Researcher: The target is a eukaryotic dCTP deaminase, and the site is a stretch of helix, strand and loop near the start of its chain. The binder is a nanobody.

Target sequence: MSVLSRDEILKSLASGEIKITPGYEEKSIGAASIDLTLSNEFRVFKKRDNNDTIIVSESINYQDFSDFSLLKEGERFILEPGHMCLGITEETIELSPKLCGLLEGRSRFARMGLFVHISAGFMNPGIKNRQVLEIFNASSNRLELVPGTKICQFVFMELKGTAVYHGRFENNKL

Starting nanobody: EVQLVESGGGVVQPGGSLRLSCVASRIIVRTQDMAWYRQTPGNQRDWLATIMKSGLLVYADSVKGRFTVSRDNAKNTVYLQMNSLRPEDTALYYCRDNNRGYWGQGTLVTVSS

Modelled complex:
Amino acid sequence: MSVLSRDEILKSLASGEIKITPGYEEKSIGAASIDLTLSNEFRVFKKRDNNDTIIVSESINYQDFSDFSLLKEGERFILEPGHMCLGITEETIELSPKLCGLLEGRSRFARMGLFVHISAGFMNPGIKNRQVLEIFNASSNRLELVPGTKICQFVFMELKGTAVYHGRFENNKL
Amino acid sequence: EVQLVESGGGVVQPGGSLRLSCVASRIIVRTQDMAWYRQTPGNQRDWLATIMKSGLLVYADSVKGRFTVSRDNAKNTVYLQMNSLRPEDTALYYCRDNNRGYWGQGTLVTVSS
């Protein structure tokens, strides 16, 4: 098992083992990853009515805790200190059964207190979806999130063998 | 709607050459990774060659040295130059936009005496 270098990412794009829709920018391919783009779609967490305790279970619907927000052209998303939002990438990533991936934040943003790294960053072989982003402002400042920013990166890895993708995650959405 | 139209297929003798063309509409080939595939009856489509939007040329081992992919941005067209053709190259040849996933209808190449 190995992480794909830039040249191996390019070969996989050429052969169709990695598909990125609607496309990618050449400059977004780094030494061992591709930078992905923040879209204009967000979810804003609701202020809950007051002292409610939420029981965490597998039956919980995360969309119940947030409202969808679609930014107009030119608008910025304001993320307050200590608050979280959900975003989603513009790109759809499709992987062959031979590849899996990791979604990672970028250090330049993490070091200013903008955490884009999510705890569920592993991407199964055979996925075809956009990447939902958990975005947290750990700084003391209000941060403006700008659609179009290369907000995160995707690392590709070879499986030893192949695996059949489950359809359960093909509908990643906000 | 994106359309990709392949042409240039036909019957050729072993050792011969053909040039396939793929004319695109509603996309700009210079901005896409444009690929050639082929398919024989009962088999999956095999990737052959890609011209990346950067201009990088990538070939499957099976055709390296015999096939050349190129593009003409002014005509919005991608080419596959096939040399030293063998009977095993007989197949339906497809053009594909590997970024958007669109396929052409294919053009048939038959290599036989």
């Amino acid at each position: 098992m190995s992480v794909l270098s830039r040249d191996e990412i390019l070969k996989s794009l050429a052969s169709g083992e990695i598909k990125i829709t609607p496309g990618y920018e050449e400059k977004s391919i780094g030494a061992a990853s591709i930078d992905l783009t923040l879209s204009n779609e967000f979810r804003v967490f609701k202020k809950r009515d007051n002292n409610d305790t939420i029981i965490v279970s597998e039956s919980i619907n995360y969309q119940d805790f947030s409202d969808f927000s679609l930014l107009k052209e030119g608008e910025r998303f304001i993320l307050e200190p200590g608050h979280m939002c959900l975003g989603i990438t513009e790109e759809t990533i499709e992987l062959s059964p031979k590849l899996c991936g990791l979604l990672e934040g970028r250090s330049r943003f993490a070091r200013m207190g903008l955490f884009v790294h999510i705890s569920a960053g592993f991407m199964n072989p055979g996925i075809k979806n956009r990447q939902v982003l958990e975005i947290f402002n750990a700084s003391s400042n209000r941060l403006e999130l700008v659609p179009g920013t290369k907000i995160c990166q995707f690392v590709f890895m070879e499986l030893k063998g192949t695996a059949v993708y489950h359809g359960r995650f093909e509908n990643n959405k906000l | 709607e994106v359309q990709l139209v392949e042409s240039g297929g036909g019957v050729v003798q072993p050792g011969g050459s053909l040039r396939l063309s793929c004319v695109a509409s509603r996309i700009i080939v210079r901005t896409q990774d444009m690929a050639w595939y082929r398919q024989t009856p009962g088999n999956q489509r095999d990737w052959l060659a890609t011209i990346m939007k950067s201009g990088l040329l990538v070939y499957a081992d099976s055709v390296k040295g015999r096939f050349t992919v190129s593009r003409d941005n002014a005509k919005n067209t991608v080419y596959l130059q096939m040399n030293s053709l063998r009977p095993e190259d007989t197949a339906l040849y497809y053009c594909r936009d590997n970024n958007r996933g669109y396929w052409g209808q294919g053009t048939l190449v038959t290599v036989s005496s």

Modeller: All structures and binding effects here are computed, not measured. Numbering runs sequentially along each chain, without an antibody scheme.

Researcher: Does the mutant with Asp33→Leu in CDR1 and Asn99→Gly in CDR3 show enhanced affinity over the start?

Modeller: No, predicted affinity is greatly diminished. Asp33 hydrogen-bonds to target Tyr24 and rests against it, while Asn99 grazes target Ile20 through Tyr24. Leucine cannot make that bond and glycine may loosen CDR3, but the mutant has no reliable placement to inspect.

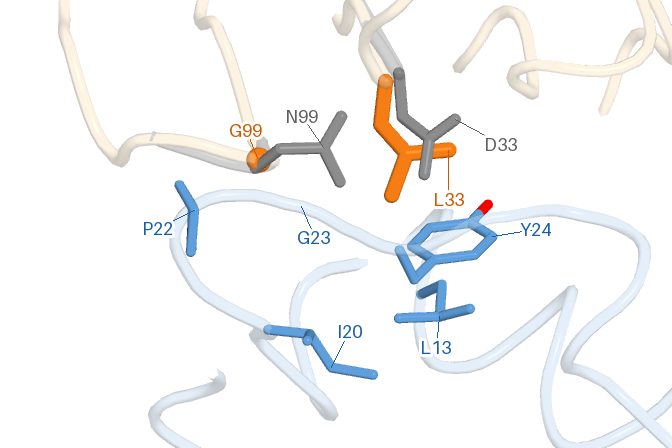
Asp33→Leu and Asn99→Gly laid onto the earlier pose near target Pro22 and Tyr24, with old side chains gray, new ones orange and target residues blue. Here and below, any dashes link polar atoms that lie close in one sampled model; the text counts only contacts that most of the models share.

Researcher: Imagine changing only Asn98→Ser, in CDR3. How would affinity compare?

Modeller: It is predicted to be far lower. Asn98 hydrogen-bonds to the backbone of target Ala14, and with serine no convincing complex emerges. Serine is probably too short to reach.

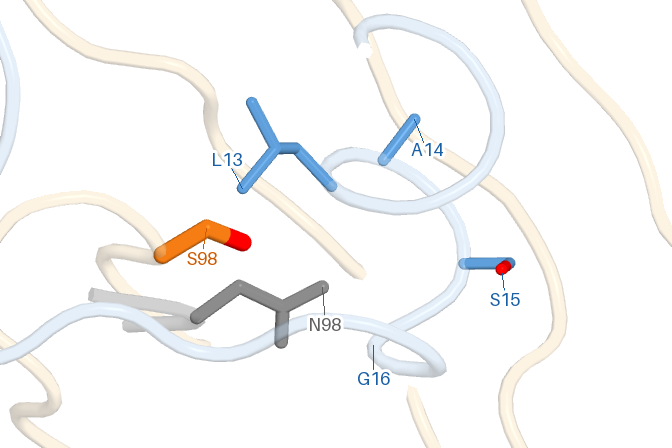
Asn98→Ser beside target Ala14 and Ser15.

Researcher: Is Asp33→Trp with Lys53→Pro, in CDR2, a downgrade?

Modeller: Yes, a large predicted downgrade. Both original residues lie against target Tyr24, with Lys53 hydrogen-bonding to its backbone. The mutant's position is uncertain; tryptophan may crowd the tyrosine, and proline cannot donate a hydrogen bond.

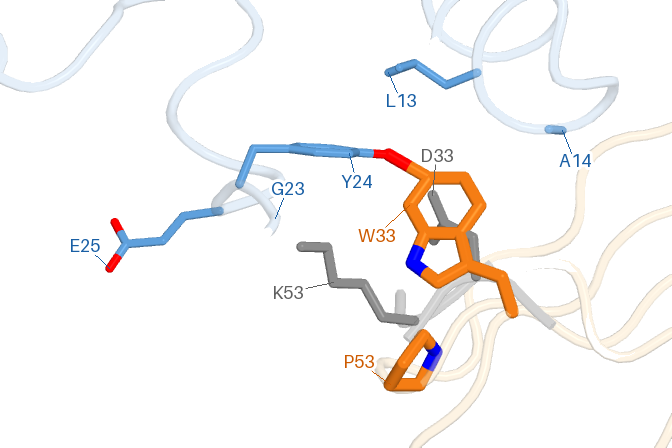
Asp33→Trp and Lys53→Pro near target Gly23 and Tyr24.

Researcher: Does Met52→Phe in CDR2 with Arg100→Leu in CDR3 enhance affinity?

Modeller: No, modelled affinity is diminished. Met52 covers target Leu10 and Ala14, whereas phenylalanine meets Leu13, Ala14 and Tyr24. Leu100 loses arginine's faint touch on target Pro22. The nanobody shifts: Val58 and Asp61 reach target Lys11, the latter by a salt bridge, but Asp33 and Lys53 lose their hydrogen bonds to target Tyr24. That looks like a poor trade.

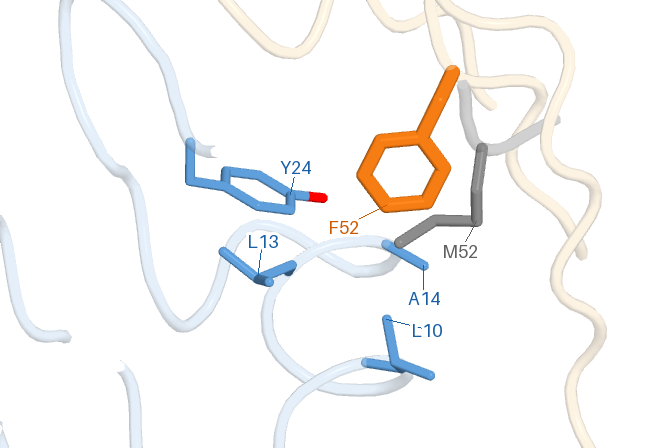
Met52→Phe among target Leu10, Leu13, Ala14 and Tyr24.

Researcher: Suppose the only difference is Thr50→Gln, in CDR2. How does that compare?

Modeller: Expect much lower affinity. Thr50 sits against target Ala14 and hydrogen-bonds to its backbone. Glutamine yields no dependable arrangement, perhaps because it is too long for such a close fit.

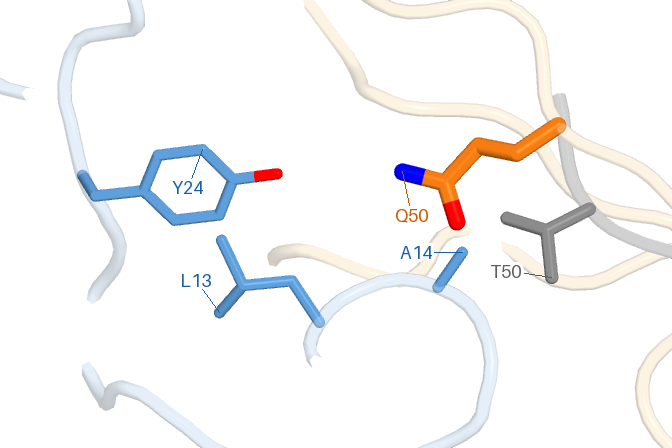
Thr50→Gln near target Leu13 and Ala14.

Researcher: Should Asp33→Tyr be considered a downgrade?

Modeller: Yes, a severe one in the predictions, with no settled binding mode. This substitution stands alone, so position 33 itself matters. A bulky ring probably cannot reproduce aspartate's compact hydrogen bond to target Tyr24.

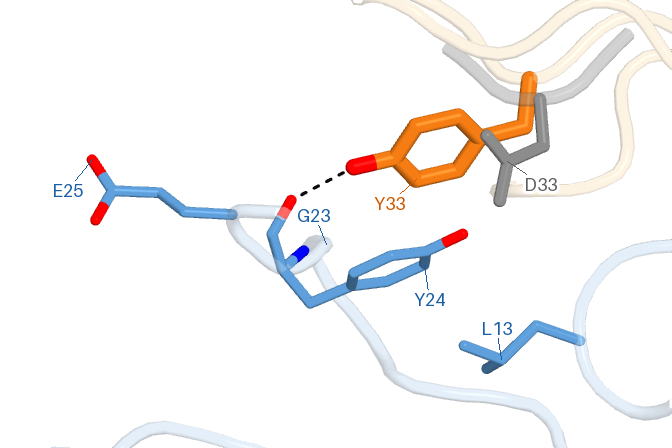
Asp33→Tyr beside target Tyr24.

Researcher: Does Gln32→Ile, in CDR1, improve affinity?

Modeller: No, predicted affinity is comparable. Neither side chain keeps in contact with the target, which may explain the indifference. The starting nanobody remains the best design so far.

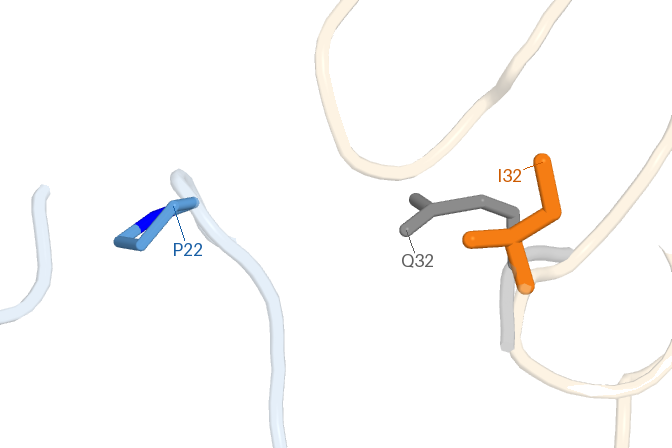
Gln32→Ile with target Pro22.

Researcher: Picture Met52→Phe paired with Asn99→Thr. Where would affinity stand?

Modeller: Lower, by prediction. Methionine's packing on target Leu10 and Ala14 and asparagine's light touch around target Pro22 give way to an unresolved interface. Both Phe52 mutants fare worse, hinting that the ring fits poorly, though neither isolates it.

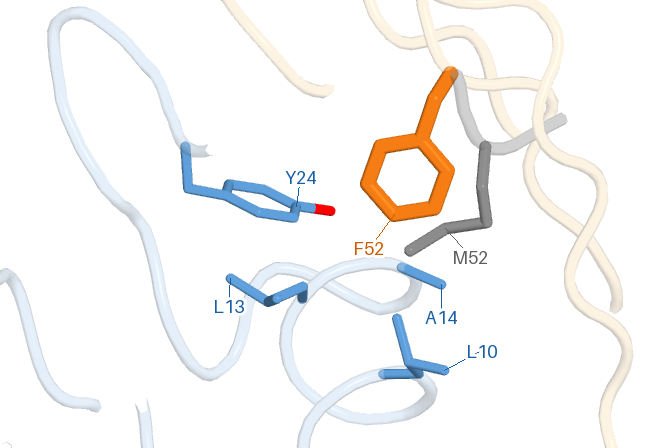
Met52→Phe near target Leu10, Leu13 and Ala14.

Researcher: Is Asp33→Arg with Lys53→Arg a step down?

Modeller: Yes, a long step down in computed affinity. Both hydrogen-bond partners of target Tyr24 are replaced, and the nanobody cannot be placed with confidence. Reversing the charge at 33 while adding bulk could be the harsher change.

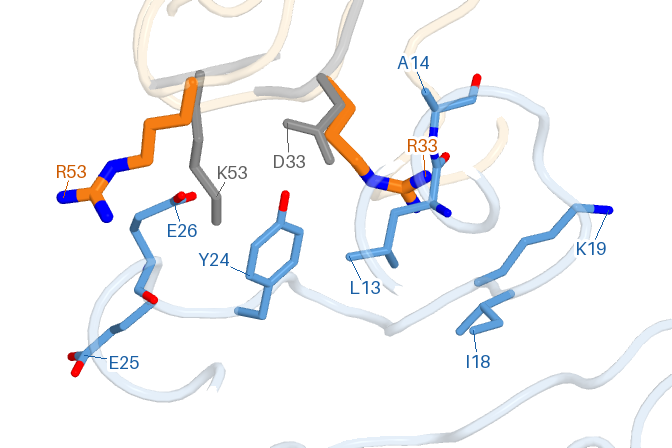
Asp33→Arg and Lys53→Arg laid onto the earlier pose near target Tyr24 and Glu26.

Researcher: Does Asp33→Trp with Asn99→Leu strengthen binding?

Modeller: No, predicted binding is much weaker, with no trustworthy complex. Aspartate's bond to target Tyr24 is again removed, and a polar residue skimming the target loop turns hydrophobic. Either could contribute.

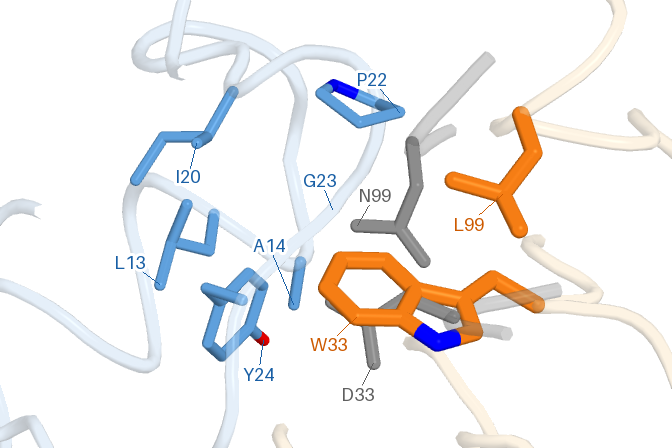
Asp33→Trp and Asn99→Leu near target Pro22 and Tyr24.

Researcher: Imagine Ala35→Met, in CDR1, together with Asn99→Leu. How would that fare?

Modeller: Far lower affinity is predicted, and the geometry is unclear. Ala35 has no lasting target contact and Asn99 only brushes the site, so the contacts do not explain this loss.

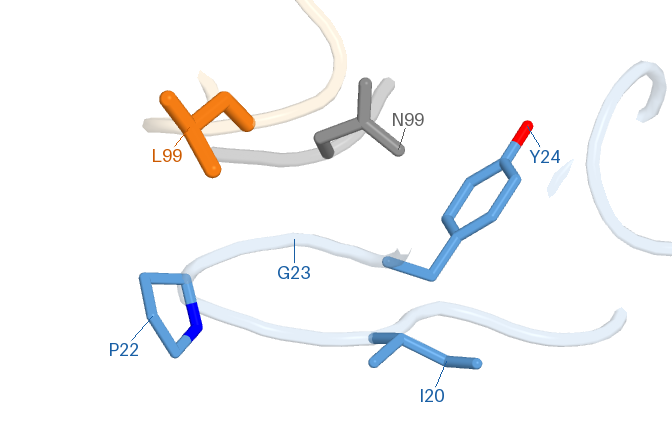
Asn99→Leu near target Ile20, Pro22 and Gly23.

Researcher: Would Met52→Thr with Arg96→Glu, in CDR3, be a downgrade?

Modeller: Yes, a large one as modelled. Arg96 sits near the similarly positive target Lys19, so glutamate looks attractive, yet no clear docking results. Threonine may be too short to replace methionine on target Leu10 and Ala14, or glutamate may disturb CDR3.

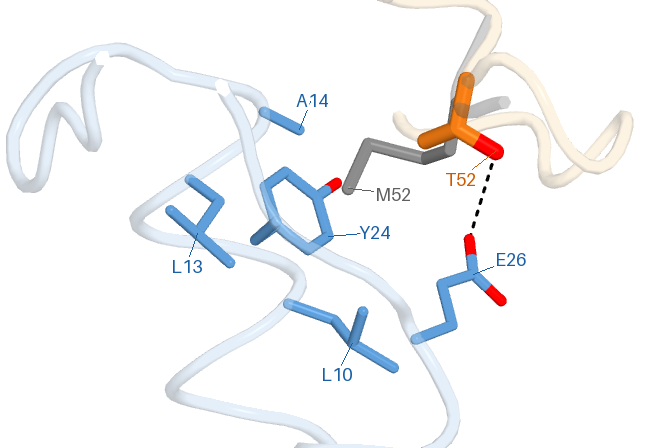
Met52→Thr near target Leu10 and Ala14.

Researcher: Does Arg30→Ser in CDR1 with Ser54→Met in CDR2 enhance affinity?

Modeller: Yes, predicted affinity is enhanced, making this the best design so far. Ser54 hardly reaches target Glu26, while the longer methionine lies against it. Position 30 has no stable contact either way, so added packing is the likelier cause, though the substitutions are not separated. Both carry forward.

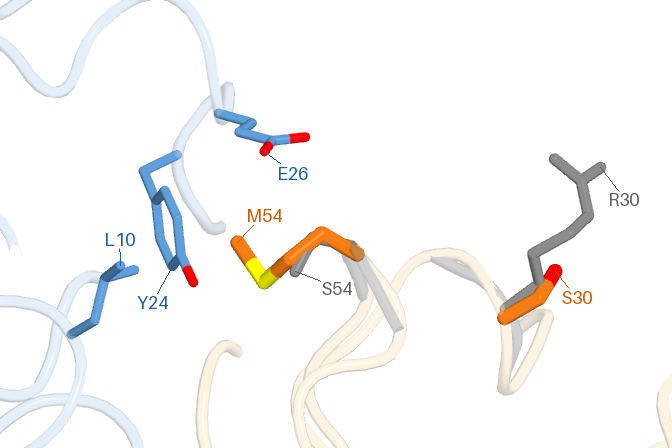
Ser54→Met and Arg30→Ser, with target Leu10, Tyr24 and Glu26.

Researcher: Take that design and add Asn98→Asp and Asn99→Ser. How does affinity compare?

Modeller: It is computed to be far lower, with no well-defined interface. Beforehand, Asn98 bonds to the backbone of target Ala14, and Asn99 now makes a backbone hydrogen bond to target Thr21. Aspartate lacks asparagine's amide donor, which plausibly costs the Ala14 bond.

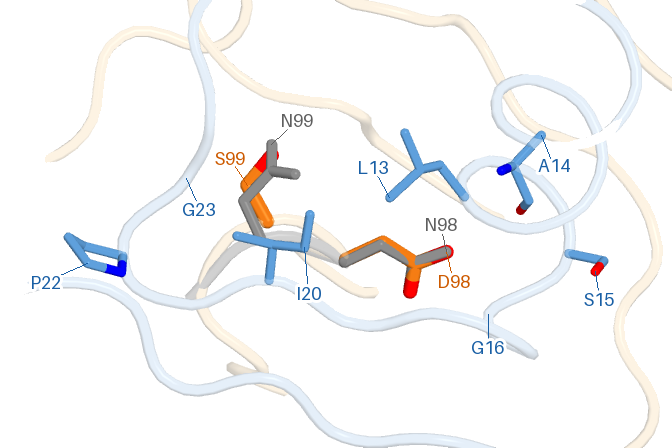
Asn98→Asp and Asn99→Ser laid onto the earlier pose near target Ala14 and Gly23.

Researcher: Is Arg96→Lys a downgrade from the best design so far?

Modeller: No, a predicted upgrade, and it is kept. Lysine still puts a positive charge near target Lys19, but binder Met52 gains packing on target Leu13. The slimmer side chain may let the nanobody settle closer.

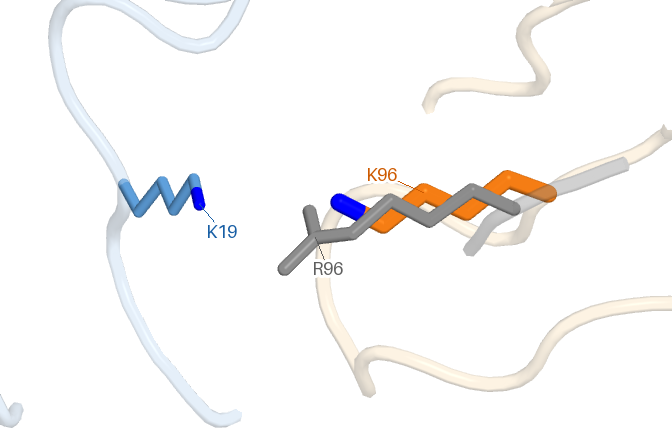
Arg96→Lys near target Lys19.

Researcher: Does adding Met52→Leu and Asn98→Gln raise affinity?

Modeller: Yes, modelled affinity rises, and both are retained. Like methionine, leucine covers target Leu10, Leu13 and Ala14, while glutamine preserves the amide and its bond to the Ala14 backbone. A snugger fit is possible, but the unchanged contacts leave the gain unexplained.

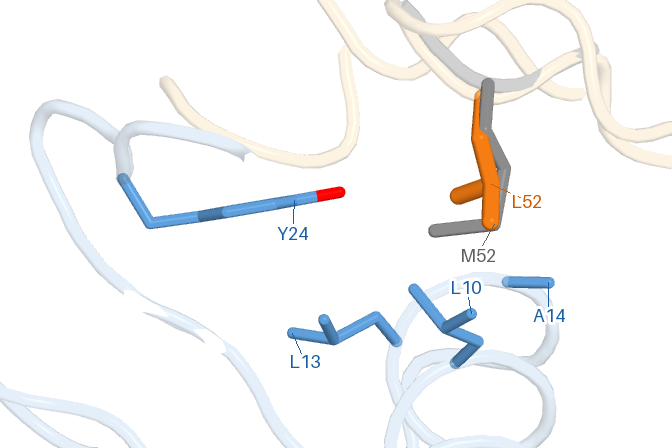
Met52→Leu among target Leu10, Leu13 and Ala14.

Researcher: Imagine that design differing only by Lys53→Glu. What happens to affinity?

Modeller: It falls sharply in the predictions. Lysine lies along target Tyr24 and bonds to its backbone, whereas glutamate merely skims target Tyr24 and Glu26. It cannot donate that hydrogen bond, and Glu26 may repel it.

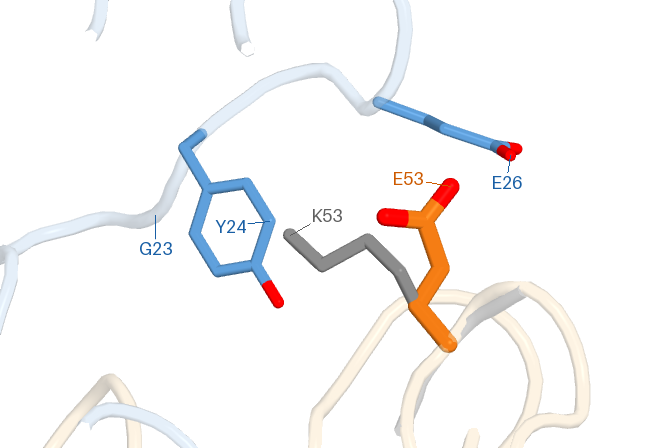
Lys53→Glu near target Tyr24 and Glu26.

Researcher: Should Met54→Arg with Leu56→Val, both in CDR2, count as a downgrade?

Modeller: Yes, a large predicted one. Met54 by now rests on target Leu10, Tyr24 and Glu26; arginine keeps only Glu26, adding a salt bridge. The shorter valine loses Leu56's contact with target Leu10. Binder Leu52 also leaves target Leu13, and Lys53 stops packing against target Tyr24. The salt bridge apparently cannot repay that lost packing.

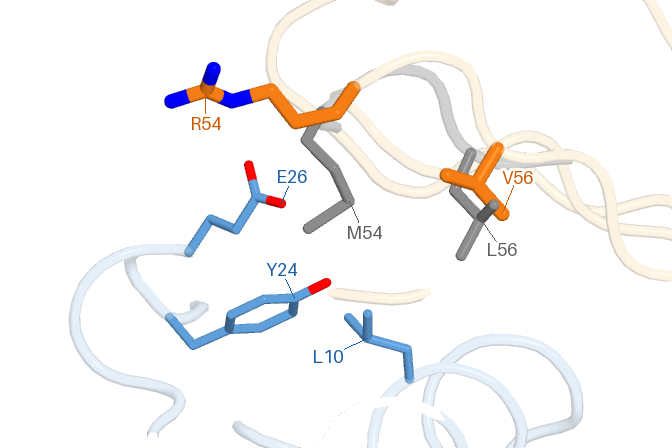
Met54→Arg and Leu56→Val near target Leu10, Tyr24 and Glu26.

Researcher: Which design is best overall?

Modeller: The one carrying Arg30→Ser, Met52→Leu, Ser54→Met, Arg96→Lys and Asn98→Gln. It is predicted to bind far better than the start, with a confidently modelled interface.

Final nanobody: EVQLVESGGGVVQPGGSLRLSCVASRIIVSTQDMAWYRQTPGNQRDWLATILKMGLLVYADSVKGRFTVSRDNAKNTVYLQMNSLRPEDTALYYCKDQNRGYWGQGTLVTVSS

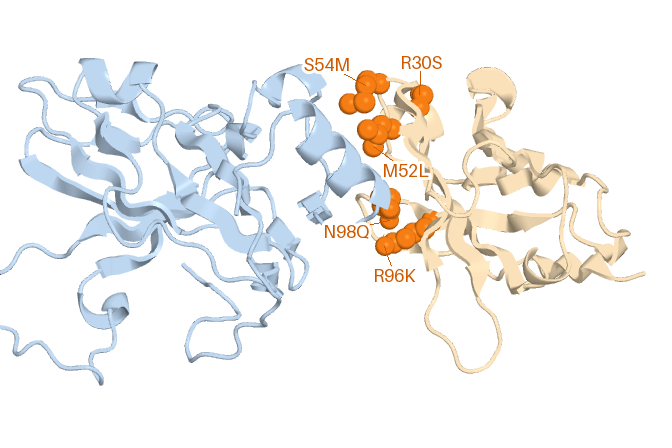
The whole final complex, with the target pale blue, the binder pale orange and side chains that differ from the start as orange spheres.

Researcher: What does this target want from a binder?

Modeller: The predictions favor precise hydrogen bonds around target Tyr24 and Ala14. Tyr24 is held by a small acidic Asp33 and a long positive Lys53. The Ala14 backbone takes bonds from framework Trp47, a compact Thr50 and a neutral amide, asparagine or glutamine, at 98. Binder Asn99 adds contact with target Thr21 and Gly23.

They also favor nonaromatic hydrophobic side chains in CDR2, with Leu52, Met54 and Leu56 gathered on target Leu10, and lysine over arginine at binder position 96.

They argue against bulk at 33, glutamine at 50, negative charge at 53 and serine at 98. With less certainty, because those substitutions come in pairs, they discourage phenylalanine or threonine at 52, aspartate at 98, and giving up CDR2 packing for a salt bridge.